User: The target is protein adenylyltransferase: MMKFNEIKQMLAEHKQELKDKFRVKEIGVFGSYIRGKETEKSDVDMLVEFYGPPGWEFIDLEDYLSNLIGVKVDLVMKTALKPRIGKHILREVQYI
The starting minibinder is: SKKELRKLKKKEPKIRRLLQRAEEDDDDDDDDDEARRRRKRHYNFLQRLYIELQPRIAIALANQ

Folding the sequences together gives this model.
């Protein structure tokens, strides 16, 4: 099972590709992996912001990250956060 | 091709799930106007992707 520090390193190593290929402005991890409560079945929750309105890049990026990490990634756009739950996510998210 | 059709078929349930989740969140009375506009734009974006997916699936099926 991959740990948060390993995920962070892999994301950092691919940061330029995320920007160039997928137009990622900012990406971070939140949820169980940040809190150290992940199980073998846990998805990796990631928060993303793009440099402009995305197209299919959002869906393709989720698949790309899942393949890169080897664990299913649940990708959430920052612009889609609910106000109450979003405040908690924004407080805990660790950006790469 | 069959490879393209499988790829498209995997995307459809993902978009459908995201749309359902966005609809469930639509009625939050605590939202300010900017948060509501952002969520509406997100929902419209997902709807566009879902609508655009349908003819691509149809073309891939016709080419099988």
């Amino acid at each position: 099972m991959m740990k948060f520090n390993e995920i962070k390193q892999m994301l950092a190593e691919h940061k330029q590709e995320l920007k160039d290929k997928f137009r990622v402005k900012e990406i971070g991890v939140f949820g169980s992996y940040i809190r150290g409560k992940e199980t073998e079945k846990s998805d990796v929750d990631m928060l993303v912001e793009f440099y402009g309105p995305p197209g299919w890049e959002f869906i393709d990026l989720e698949d790309y990250l899942s393949n890169l990490i080897g664990v299913k990634v649940d990708l959430v756009m920052k612009t889609a956060l609910k106000p109450r739950i979003g405040k908690h996510i924004l407080r805990e998210v660790q950006y790469i | 091709s069959k490879k393209e059709l499988r790829k498209l078929k995997k995307k459809e349930p993902k978009i459908r799930r995201l749309l359902q989740r966005a609809e469930e969140d639509d009625d939050d009375d605590d939202d300010d106007d900017e948060a509501r506009r952002r969520r509406k734009r997100h929902y419209n974006f997902l709807q566009r992707l879902y609508i655009e997916l349908q003819p691509r699936i149809a073309i891939a099926l016709a080419n099988q």

Model: All structures and binding effects discussed here come from prediction rather than measurement.

User: Characterise the effect of the binder replacements L49→A and R56→E.

Model: Neither residue has assignable contacts, since the starting design lacks a reliable pose. Predicted binding suffers. The variant cannot be placed either, so the cause is unclear, and the start remains the parent.

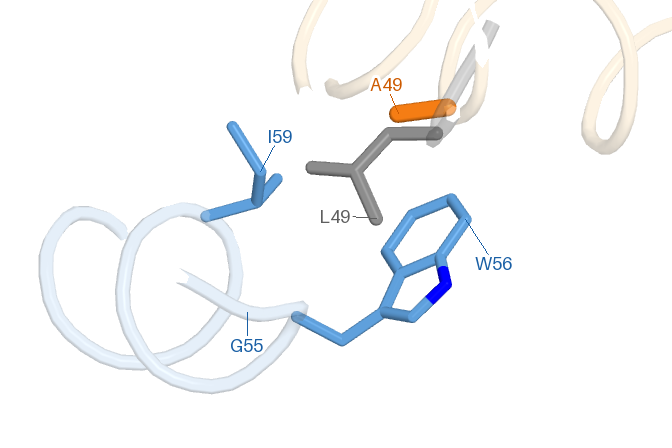
L49→A near target G55, W56 and I59, with the old side chain gray, the new one orange and target residues blue. These views use one predicted model apiece and draw its polar contacts as dashes; the description keeps to bonds found in a majority of the models.

User: How do E52→I and R56→K in helix 2 alter recognition?

Model: Their original partners are unknown. Modelled recognition worsens, again without a dependable pose to explain why.

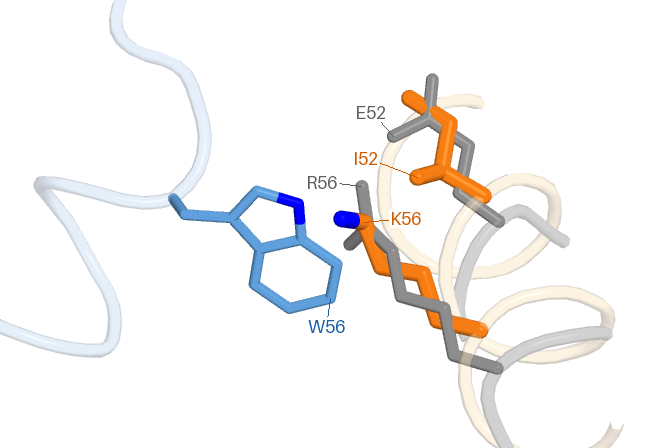
E52→I and R56→K near target W56.

User: What would you expect from K11→L in helix 1 with R38→G in helix 2?

Model: Neither has defined contacts in the parent. Expect weaker binding, likely. The docking stays uncertain and offers no explanation.

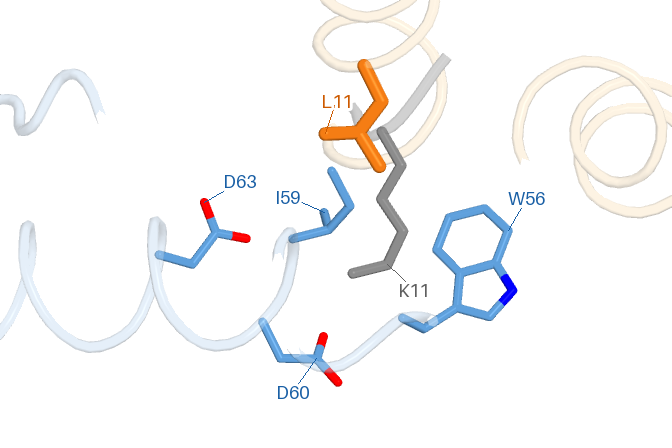
K11→L near target W56, I59, D60 and D63.

User: Report the expected outcome of L18→H in helix 1 with D30→E in the loop.

Model: Both start without known partners. Predicted binding improves, and this variant becomes the parent. A credible pose emerges: H18 rests against target F58 and hydrogen-bonds to target E62, while E30 grazes target P83. Histidine plausibly suits this half-aromatic, half-acidic spot, though neither replacement is isolated.

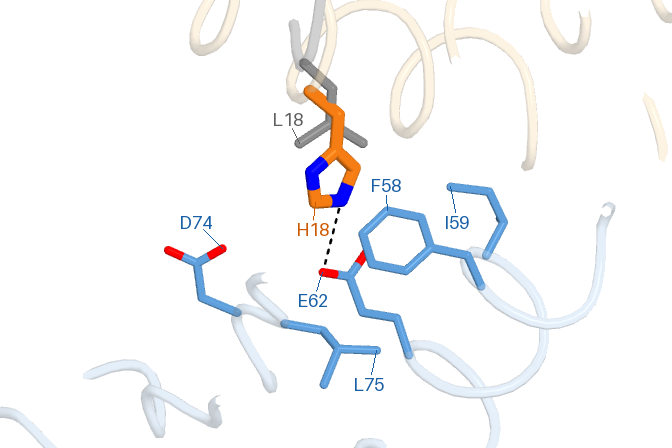
L18→H near target F58, I59 and E62.

User: Characterise the effect of D26→P.

Model: Loop residue D26 has no consistent target contact. Predicted binding is essentially unaltered, so the parent stays. The P26 backbone hydrogen-bonds to target K82, which binder R39 now also touches, apparently with little net benefit.

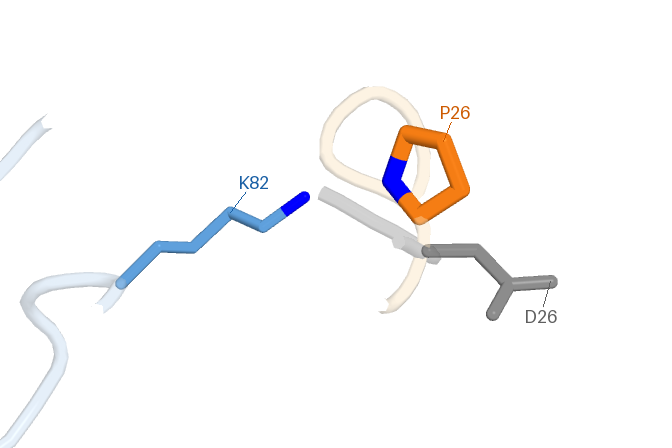
D26→P near target K82.

User: How do D29→P and F45→M alter recognition?

Model: D29 brushes target R84, while F45 in helix 2 lies against target P54, G55, F58 and M77. Modelled recognition improves greatly, and both replacements carry forward. P29 makes no steady contact, and M45 keeps all those partners except M77. Binder K11 and E30 gain salt bridges to target D63 and K87 respectively, and binder R38 settles against target T79. Proline may stiffen the loop and flexible methionine may fit better, but their contributions cannot be separated.

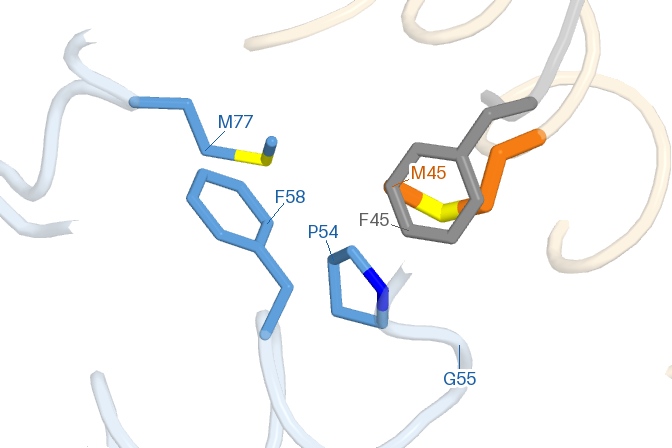
F45→M near target P54, G55, F58 and M77.

User: What would you expect from E24→F with R56→W?

Model: Loop residue E24 makes a backbone hydrogen bond to target K82, and R56 skims target W56. Expect much weaker binding. F24 keeps the backbone bond, while the new tryptophan finds no steady partner. These small contact changes do not explain so large a loss.

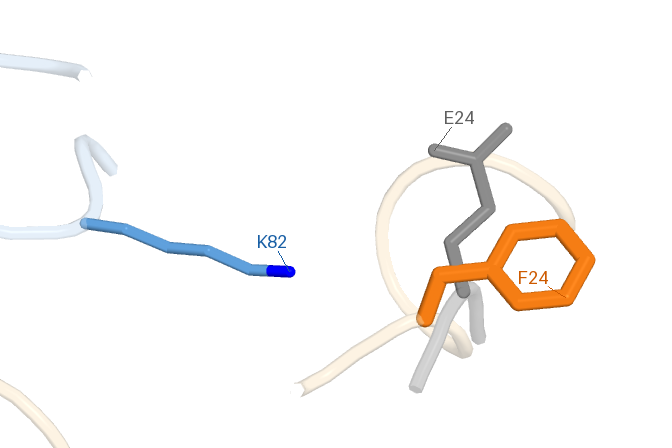
E24→F near target K82.

User: Report the expected outcome of R38→G alone.

Model: R38 leans on target T79 and hydrogen-bonds to its backbone. Predicted binding is comparable to that of the parent, which is retained. G38 only grazes target T79 and A80, suggesting that the arginine's contacts are dispensable.

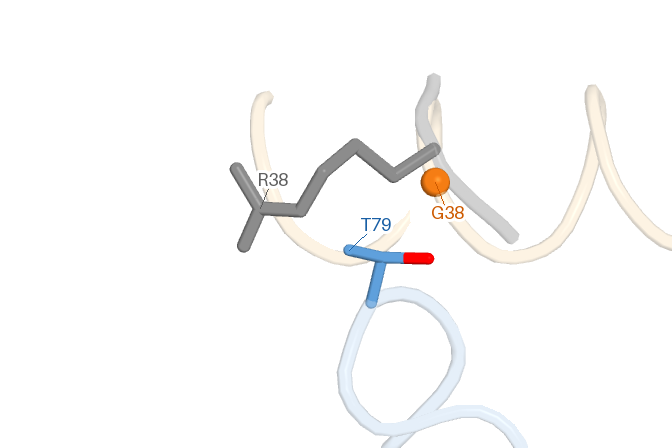
R38→G near target T79.

User: Characterise the effect of K11→E with K14→N.

Model: K11 touches target W56 and I59 and forms salt bridges with target D60 and D63; K14 also pairs with D63. Predicted binding is about the same, and the parent stands. E11 sits near the like-charged target D60, N14 hydrogen-bonds to target E62, and binder K10 takes up target D63. Those new bonds may offset the lost ones.

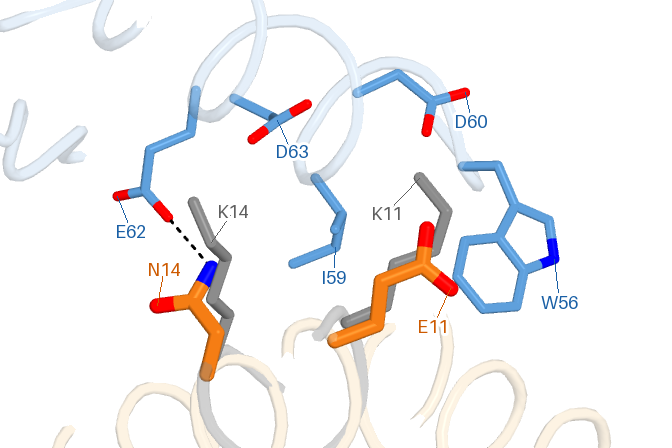
K11→E and K14→N near target D60, E62 and D63.

User: How do K11→W and E52→Y alter recognition?

Model: K11 has the contacts just described, and E52 hydrogen-bonds to target W56. Modelled recognition worsens sharply. W11 lies against target W56, I59 and D60, while Y52 meets target W56 without the hydrogen bond. Binder K10 replaces K14 in pairing with target D63, and binder M45 loses target F58. Two bulky rings may crowd this patch.

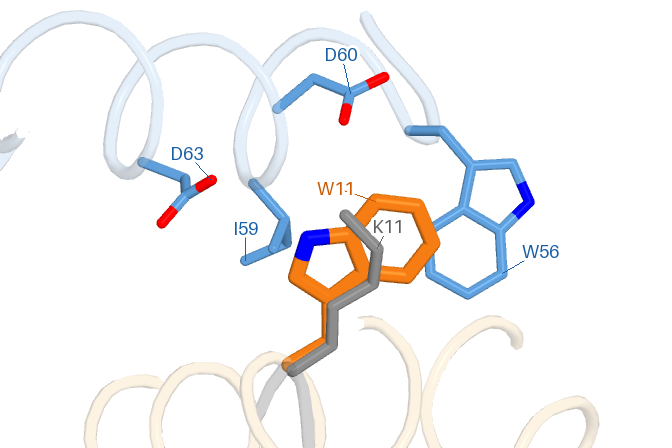
K11→W near target W56, I59, D60 and D63.

User: What would you expect from R17→E with R56→E?

Model: R17 in helix 1 forms salt bridges with target E62 and D74, close to the positive target K72; R56 skims target W56. Expect weaker binding, probably. E17 pairs with target K72 instead, E56 has no steady contact, and binder K11 loses its bridge to target D63. The new pairing may not repay those surrendered, though either replacement could be responsible.

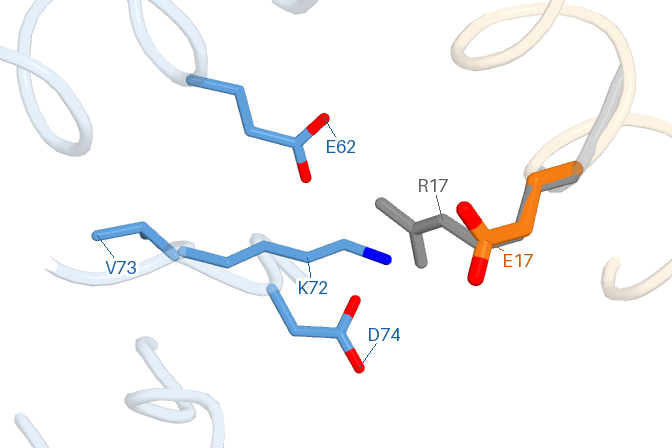
R17→E near target E62, K72 and D74.

User: Report the expected outcome of L46→F with E52→I.

Model: L46 in helix 2 rests on target F58, and E52 hydrogen-bonds to target W56. Predicted binding is severely impaired. F46 reaches target F58 and M77, but I52 has no lasting contact. Binder H42 and M45 both lose target F58, and H42 takes over packing against target T79 from binder R38. The larger ring may displace its neighbours, and the missing hydrogen bond may add to the cost.

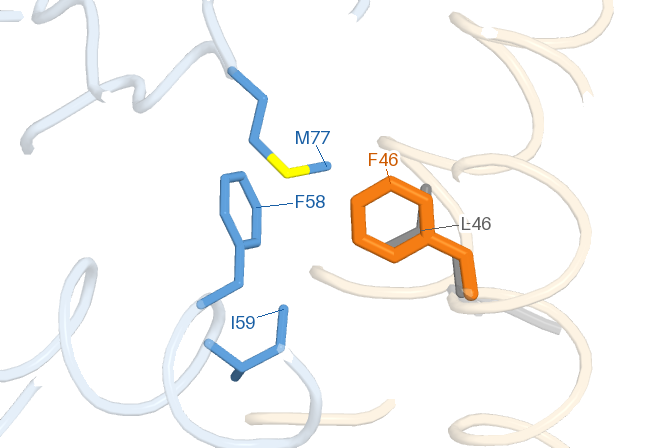
L46→F near target F58, I59 and M77.

User: Characterise the effect of R39→W.

Model: R39 in helix 2 lies along target A80 and K82. Predicted binding suffers. W39 keeps only K82, which binder D25 and D31 now also contact. Binder D28, E30 and R38 lose interactions with target R84, K87 and T79 respectively, suggesting that tryptophan pushes the binder's loop into a poorer arrangement.

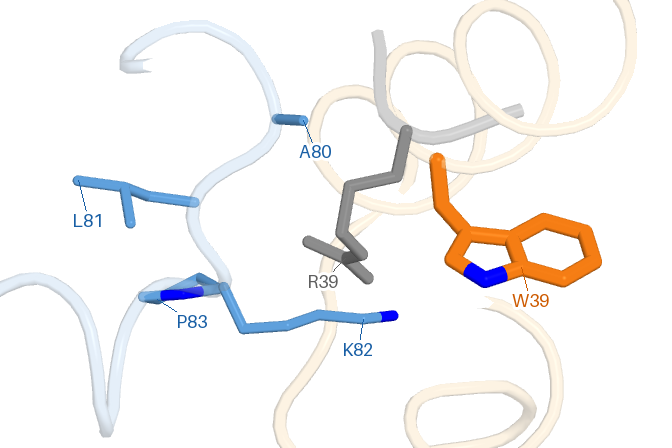
R39→W near target A80, K82 and P83.

User: How do K11→Y and D26→A alter recognition?

Model: K11 contacts target W56, I59, D60 and D63, and in this parent D26 forms a salt bridge with target K82. Modelled recognition is roughly unchanged, so neither is kept. Y11 retains the lysine's partners, hydrogen-bonding to D60, while A26 loses contact. Binder K14 and R17 lose bridges to target D63 and E62, but binder K10 and D28 gain bridges to target D63 and K82, perhaps compensating.

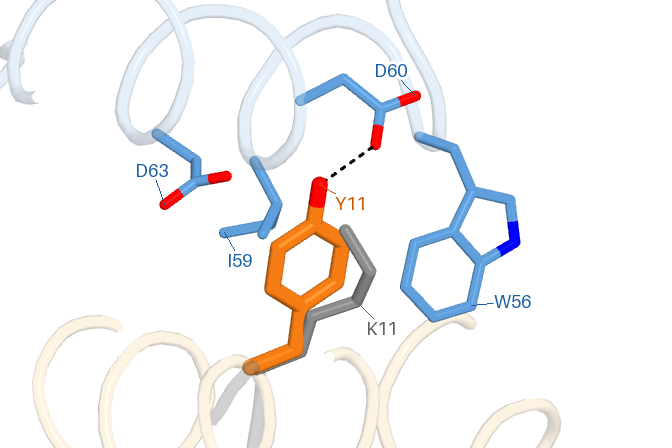
K11→Y near target W56, I59, D60 and D63.

User: What would you expect from R38→W with L49→F?

Model: R38 engages target T79, and L49 nestles against target G55 and W56. Expect far weaker binding. The variant has no reliable pose, so new contacts are unknown; either larger side chain might keep helix 2 from seating.

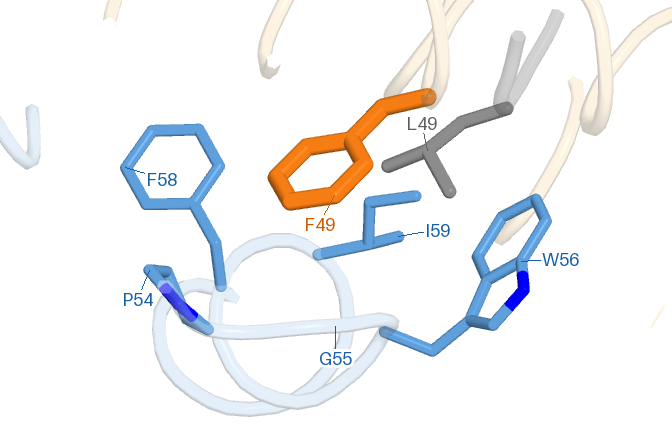
L49→F near target G55, W56 and F58.

User: Report the expected outcome of K14→M.

Model: K14 in helix 1 lies against target D63 and forms a salt bridge with it. Predicted binding improves, making this variant the parent. M14 spreads across target I59, E62 and D63, while binder K10 pairs with D63 and binder K11 gives up that bridge. Methionine probably adds nonpolar packing while a neighbouring lysine satisfies the charge.

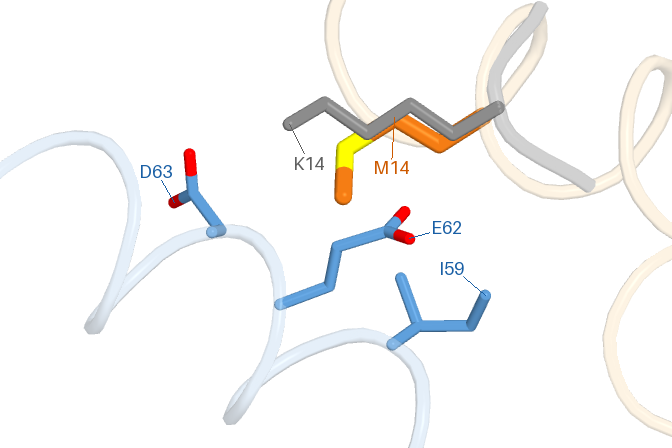
K14→M near target I59, E62 and D63.

User: Which design is best overall, and what does this target want?

Model: The best carries K14→M, L18→H, D29→P, D30→E and F45→M, and is predicted to bind far better than the start: SKKELRKLKKKEPMIRRHLQRAEEDDDDPEDDDEARRRRKRHYNMLQRLYIELQPRIAIALANQ

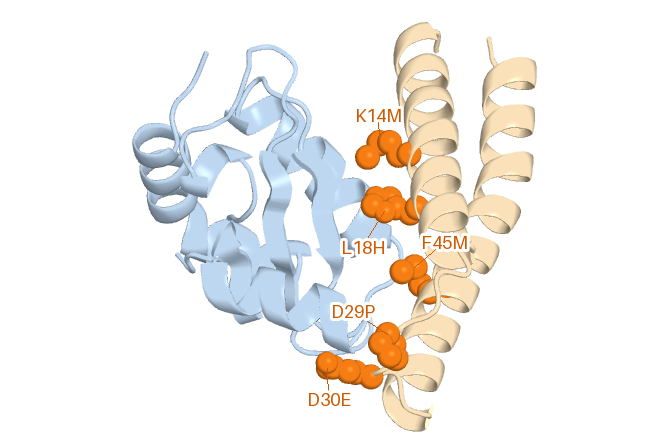
The final complex, with the target pale blue, the binder pale orange and side chains differing from the start as orange spheres.

The predictions favor moderately sized nonpolar side chains, binder M14, I15, M45, L46, L49 and L53, over the target patch around G55, W56, F58 and I59. Binder H18 and H42 also meet target F58, while binder H18 and E52 hydrogen-bond to target E62 and W56 respectively.

Around this core, they favor positive binder residues K10, K11, R17 and R21 facing target D60, E62, D63 and D74. An acidic binder loop containing P29 and E30 runs beside target K82, R84 and K87, with binder R39 against target A80 and K82.

They disfavor tryptophan at binder position 39. Phenylalanine at 46 or 49, charge reversal at 17, and replacing E52 or R56 also look risky, although that evidence comes only from paired replacements.